# Tuning a nanobody against the exodeoxyribonuclease 7 small subunit

The target, exodeoxyribonuclease 7 small subunit from *Clostridium bornimense*: MKDFEKKSVALEQIVKNLEDENLTLDKAMKEYEKGVFLAKELMDMLDTAESKINVLTSQGEKKFIDEEEEL

The starting nanobody (VHH): QVQLVESGGGVVQPGRSLRLSCAASGSIDGIAIMGWYRQAPGKQRELVASIGSYSGLTNYADSVKGRFTISRDNSKNTMYLQMNSLKPEDTAVYYCYALVEVRDSGRYGDFDEYWGQGTQVTVSS

The two are predicted to dock like this:
């Protein structure tokens, strides 16, 4: 979680830097690729978390359904 | 820590071709971009070409567009610069470049720049 928050803040700063009208082409290229790289990592972290939540949810839903039927 | 090693430089006649290679090693999973810069005597170092690791987006200096092609072989962690139709104005030291995410605690989302030692390209009759 610390990695995710730190990378999200870094990505926000990159977007602000890209809005600078005085940005050189060299700097713009570097900021853009930093942003793409961080966005990919953040999306991968979210996909992993979603998969873990889905497994835990299906296990919980199965137990709840089984207990309810015994009633 | 990333190490970059260039090869393929040399002396060639105008109109001929060279292919530069850059092998990357070390903590290569964090490489966001690789590219080539060049520096001619008395001039500032300039970007020649770059390629984004995830975007695949290539960028070229106007002076080399249509003549140079950057590519990357991820299986070998090697980047290439195919230089066709070489001109005397292309004479320079060519440096491999990488922009790499820092993987240290407390520096998440920061990037460091890494440079090779350079390879000389000389285009003369």

The site is helical, with the target's nonpolar M29 and F37 lying among charged residues such as K30, E33 and K34. The nanobody meets it with all three CDR loops and part of its framework. Numbering runs sequentially along each chain and follows no antibody scheme.

Every structure and outcome here is computed, with nothing measured in a lab. Each trial makes substitutions in the current lead, the best nanobody so far, and is compared with it.

## 1. What does E113D do?

Prediction: It ranks far worse. In CDR3, E113 forms a salt bridge with target K30. Aspartate keeps the charge but is one carbon shorter, and the variant cannot be placed reliably on the target. Reach may matter as much as charge here.

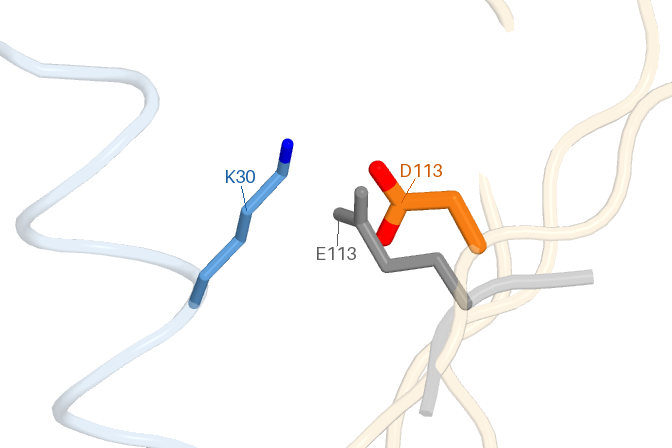
E113D beside target K30, with the old side chain in gray, the new one in orange and target residues in blue. These views use one predicted model apiece and draw its polar contacts as dashes; the text counts only contacts that most of the models share.

## 2. How does Y54E fare?

Prediction: This variant ranks far worse. Y54 in CDR2 rests against target F37 and K40, whereas glutamate leaves the binding arrangement uncertain. An acid could in principle pair with the lysine, but it is probably a poor neighbor for the phenylalanine ring.

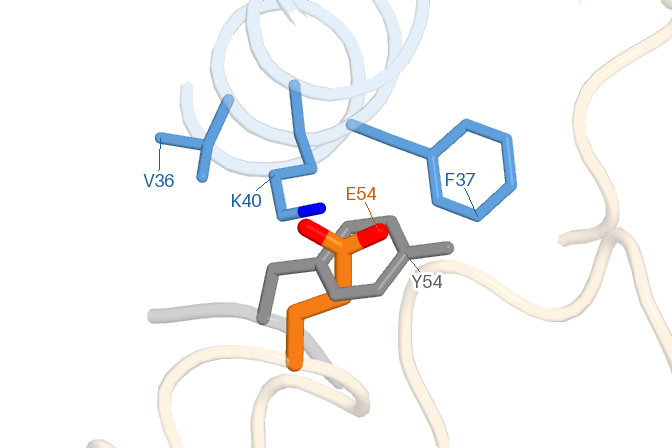
Y54E overlaid on the earlier pose, near target V36, F37 and K40.

## 3. What about Y54D?

Prediction: Aspartate ranks far worse too. Tyrosine's packing on target F37 and K40 again gives way to an unresolved complex. Two acids of different lengths fare alike, which suggests that this patch prefers a nonpolar partner.

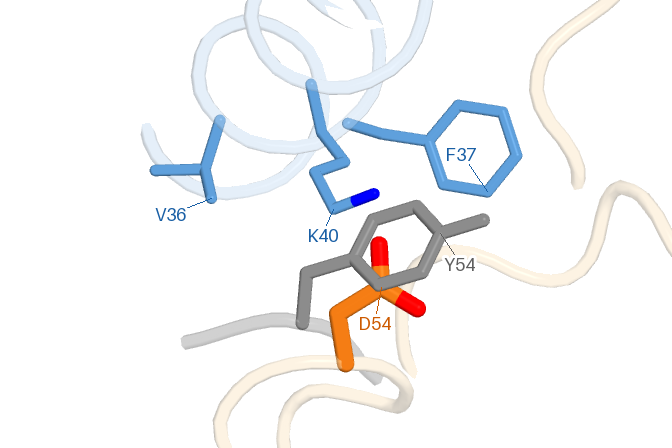
Y54D overlaid on the earlier pose, near target V36, F37 and K40.

## 4. What happens with S50W+Y108S?

Prediction: The pair ranks far worse. S50 in CDR2 sits against target M29, while Y108 in CDR3 packs against target D3 and K6 and hydrogen-bonds to the former. The variant has no dependable placement. Tryptophan may crowd the methionine, but this trial cannot separate the two substitutions.

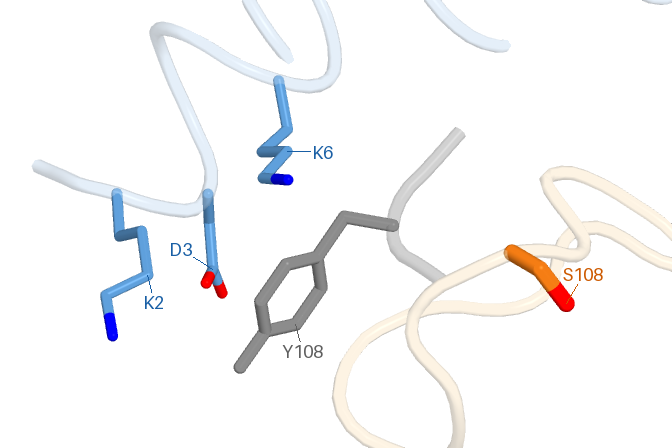
Y108S overlaid on the earlier pose, near target K2, D3 and K6.

## 5. How does S50A compare?

Prediction: It ranks better and becomes the current lead. Alanine keeps the contact with target M29, and the nanobody's N59 now touches that methionine too. Dropping serine's hydroxyl while staying small plausibly suits this greasy spot.

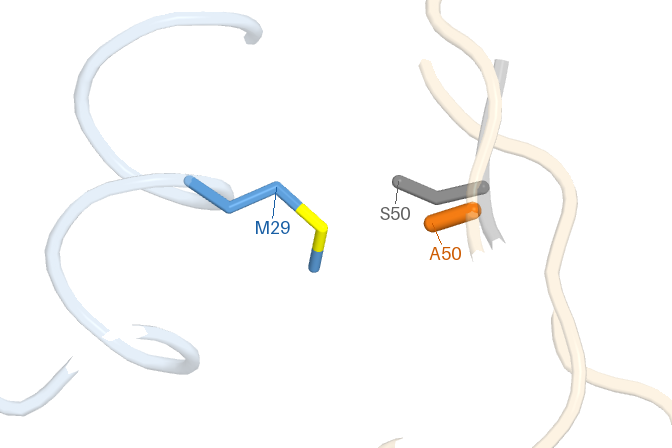
S50A next to target M29.

## 6. What is the effect of G52R?

Prediction: The design ranks far worse. G52 in CDR2 only grazes target E33, while arginine packs against it and forms a salt bridge. However, the nanobody's S55 loses its hydrogen bond to that glutamate, and its L57 leaves target Y32. The new pairing seems to cost more than it brings.

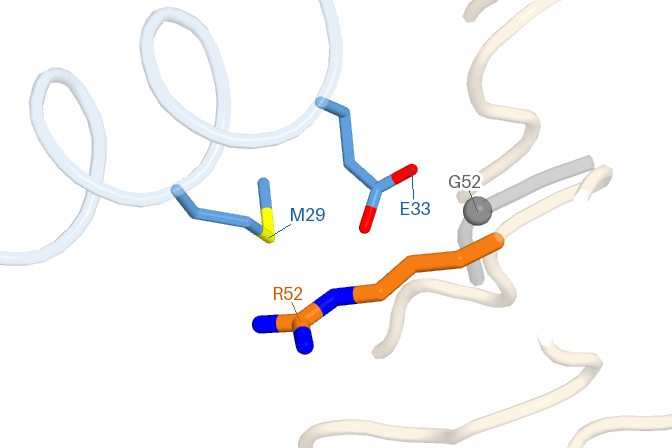
G52R with target M29 and E33.

## 7. Where does G30R+F111D land?

Prediction: It ranks far worse than the current lead. F111 in CDR3 lies against target K34, F37 and L38; aspartate keeps only the lysine, adding a salt bridge. In CDR1, R30 leans on target F37, which glycine hardly reached.

Elsewhere, the nanobody gains I33 packing on target M29 and backbone hydrogen bonds from S53 and Y54 to target E33. Its A32 and L99 lose their packing, and its Y37 loses a hydrogen bond to target K30. Removing the aromatic ring is a plausible cause, though neither substitution is tested alone.

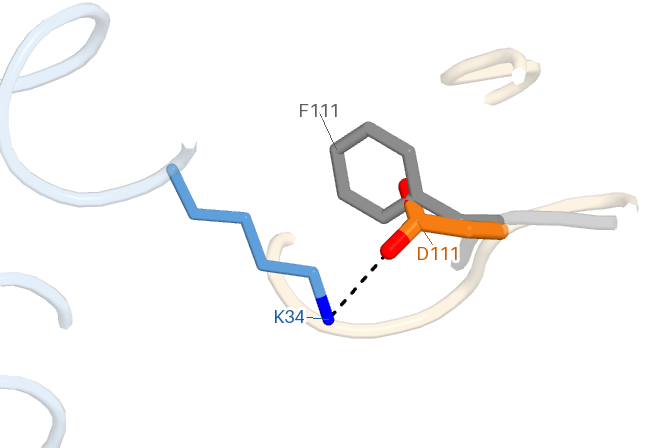
F111D beside target K34, with the old binder overlaid on the new pose.

## 8. What does Y97V+G106S change?

Prediction: Together they rank far worse. Within CDR3, Y97 lies along target K30 and G106 has no consistent partner. With no clear docking to inspect, the cause stays open: valine may fall short of the lysine, or serine may restrict the loop.

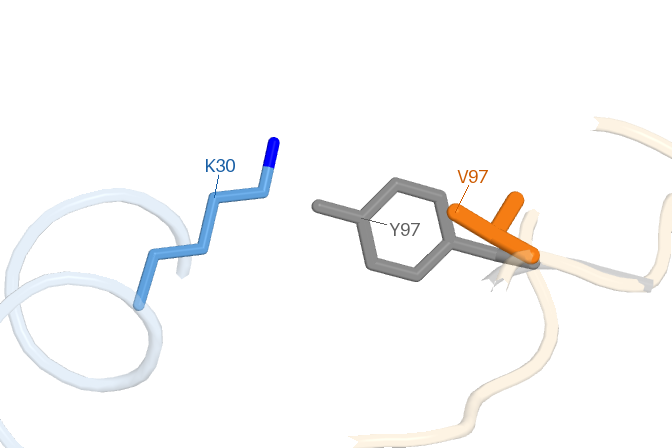
Y97V overlaid on the earlier pose, near target K30.

## 9. How does A32W fare?

Prediction: Tryptophan ranks far worse. The small A32 in CDR1 tucks against target F37, and the variant finds no convincing fit. There may be too little room for a double ring.

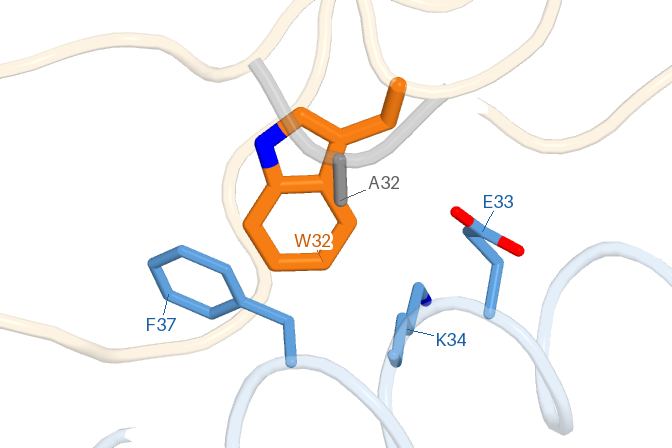
A32W with target E33, K34 and F37.

## 10. What comes of L99E+G109V?

Prediction: This CDR3 pair ranks worse. Glutamate retains L99's packing on target K34 and adds a salt bridge. V109 presses against target K6, K7, A10 and L38, where glycine made glancing contact at most. Meanwhile, the nanobody's Y108 loses touch with target D3 and K6. The loop may be rearranging unfavorably, but the contacts do not show which substitution is responsible.

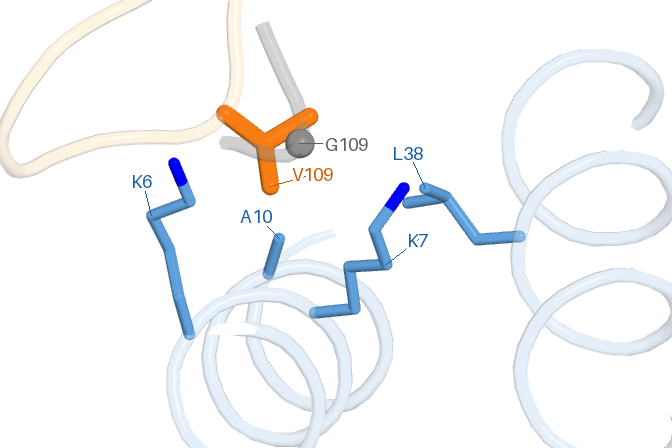
G109V with target K6, K7, A10 and L38.

## 11. What does Y108S do alone?

Prediction: It ranks better, joining S50A in the current lead. Serine stays against target K6 but gives up tyrosine's contacts with target D3. The nanobody's S105 gains a backbone hydrogen bond to target K6, perhaps because the loop can now settle differently. This points to S50W as the likely problem in trial 4.

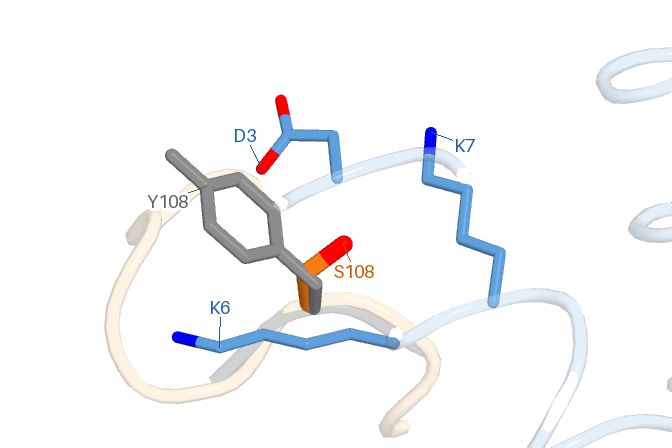
Y108S with target D3, K6 and K7.

## 12. How does A32L compare?

Prediction: The ranking is about the same, so A32 stays. Leucine keeps the contact with target F37 and also reaches target E33. In CDR2, S53 and Y54 gain backbone hydrogen bonds to that glutamate, and S55 meets target Y32. In CDR3, E101 and R103 lose their salt bridges to target K7 and E41, respectively. The gains and losses may cancel.

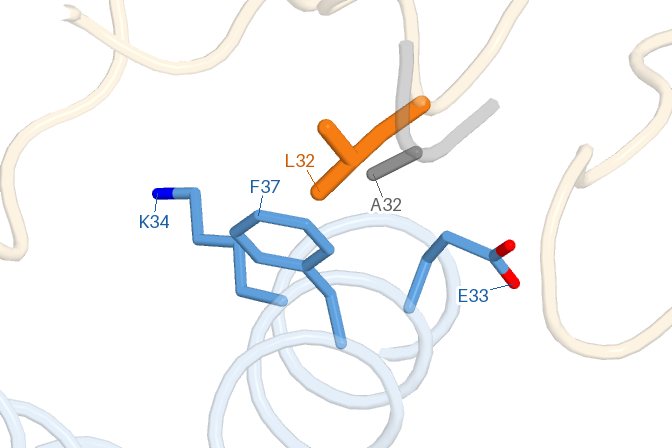
A32L with target E33, K34 and F37.

## 13. What happens with G30V+E101H?

Prediction: The combination ranks far worse. V30 makes fuller contact with target F37 than glycine does. Histidine keeps E101's packing on that ring and removes an acid near target E41, but forfeits the salt bridge to target K7.

CDR2 gains the same contacts as in trial 12. However, the nanobody's A32 leaves target F37, and framework Y37 loses its packing on target D26 and its hydrogen bond to target K30. Trial 7 shows similar losses, hinting that a side chain at position 30 shifts the fit, though neither trial isolates it.

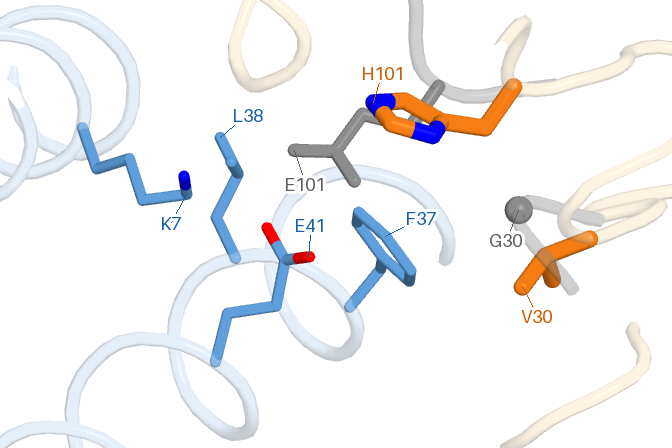
G30V+E101H with target K7, F37, L38 and E41.

## 14. Where does Y54V+S105R land?

Prediction: It ranks better, and both substitutions enter the current lead. Valine preserves tyrosine's contacts with target F37 and K40 and adds target V36. In CDR3, R105 loses serine's backbone hydrogen bond to target K6 and finds no lasting partner. A compact nonpolar residue at 54 is an appealing explanation given trials 2 and 3, but S105R could contribute.

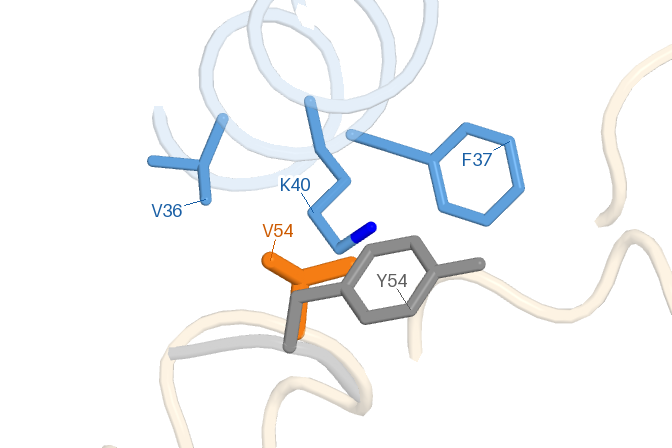
Y54V with target V36, F37 and K40.

## 15. What is the effect of S108V?

Prediction: It ranks about level, and serine is retained. In the current lead, S108 touches target K6 and now hydrogen-bonds to target D3. Valine trades that bond for packing across target D3, K6 and K7. The nanobody's R103 loses both its salt bridge to target E41 and a like-charge approach to target K7, so the changes may offset one another.

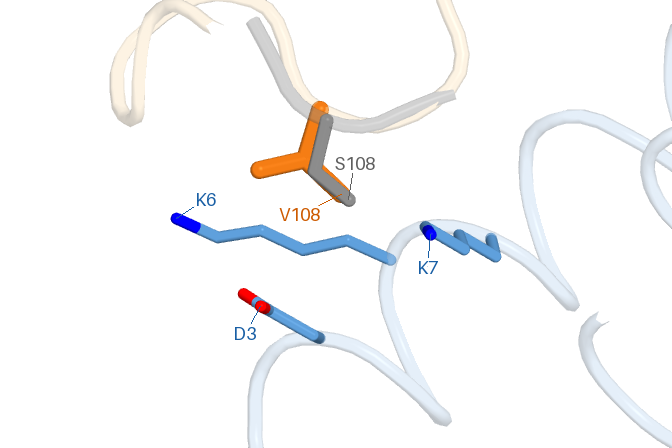
S108V with target D3, K6 and K7.

## 16. What does S55E do?

Prediction: The variant ranks far worse. S55 in CDR2 hydrogen-bonds to target E33, and with glutamate no trustworthy complex emerges. Replacing a small hydrogen-bond donor with a longer acid probably sets two negative charges against each other.

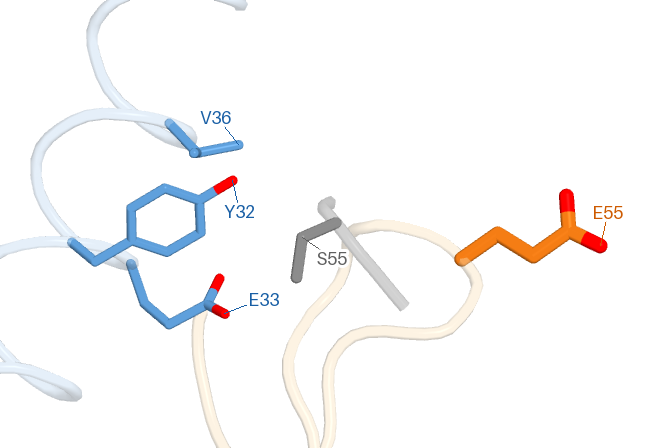
S55E overlaid on the earlier pose, near target Y32, E33 and V36.

## The resulting design

The best design carries S50A+Y54V+S105R+Y108S. It ranks far better than the start, and its interface is predicted with confidence.

Its sequence: QVQLVESGGGVVQPGRSLRLSCAASGSIDGIAIMGWYRQAPGKQRELVAAIGSVSGLTNYADSVKGRFTISRDNSKNTMYLQMNSLKPEDTAVYYCYALVEVRDRGRSGDFDEYWGQGTQVTVSS

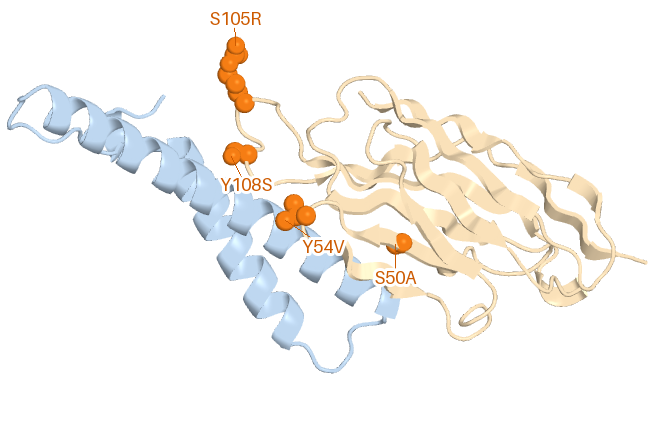
The whole final complex, with the target in pale blue, the nanobody in pale orange and side chains that differ from the start as orange spheres.

## What this target wants from a binder

The predictions favor nonpolar side chains sized to fit the target's hydrophobic patches. The nanobody's I33, L47 and small A50 gather around target M29, while its A32, V54 and F111 surround target F37. Position 32 tolerates leucine, and position 108 does better with serine than tyrosine, with valine about equal to serine.

They also favor keeping the existing polar anchors: a small hydrogen-bond donor at 55 for target E33, and glutamate's full reach at 113 for target K30. Framework Y37, never varied here, hydrogen-bonds to target D26 and K30, and the nanobody's Y97 and L99 rest against target K30 and K34.

The predictions disfavor acids at 54 or 55, aspartate at 113, arginine at 52, and tryptophan at 32 and probably 50. New salt bridges deserve caution as well: the variants that add one at 52, 99 or 111 all lose other contacts and rank worse.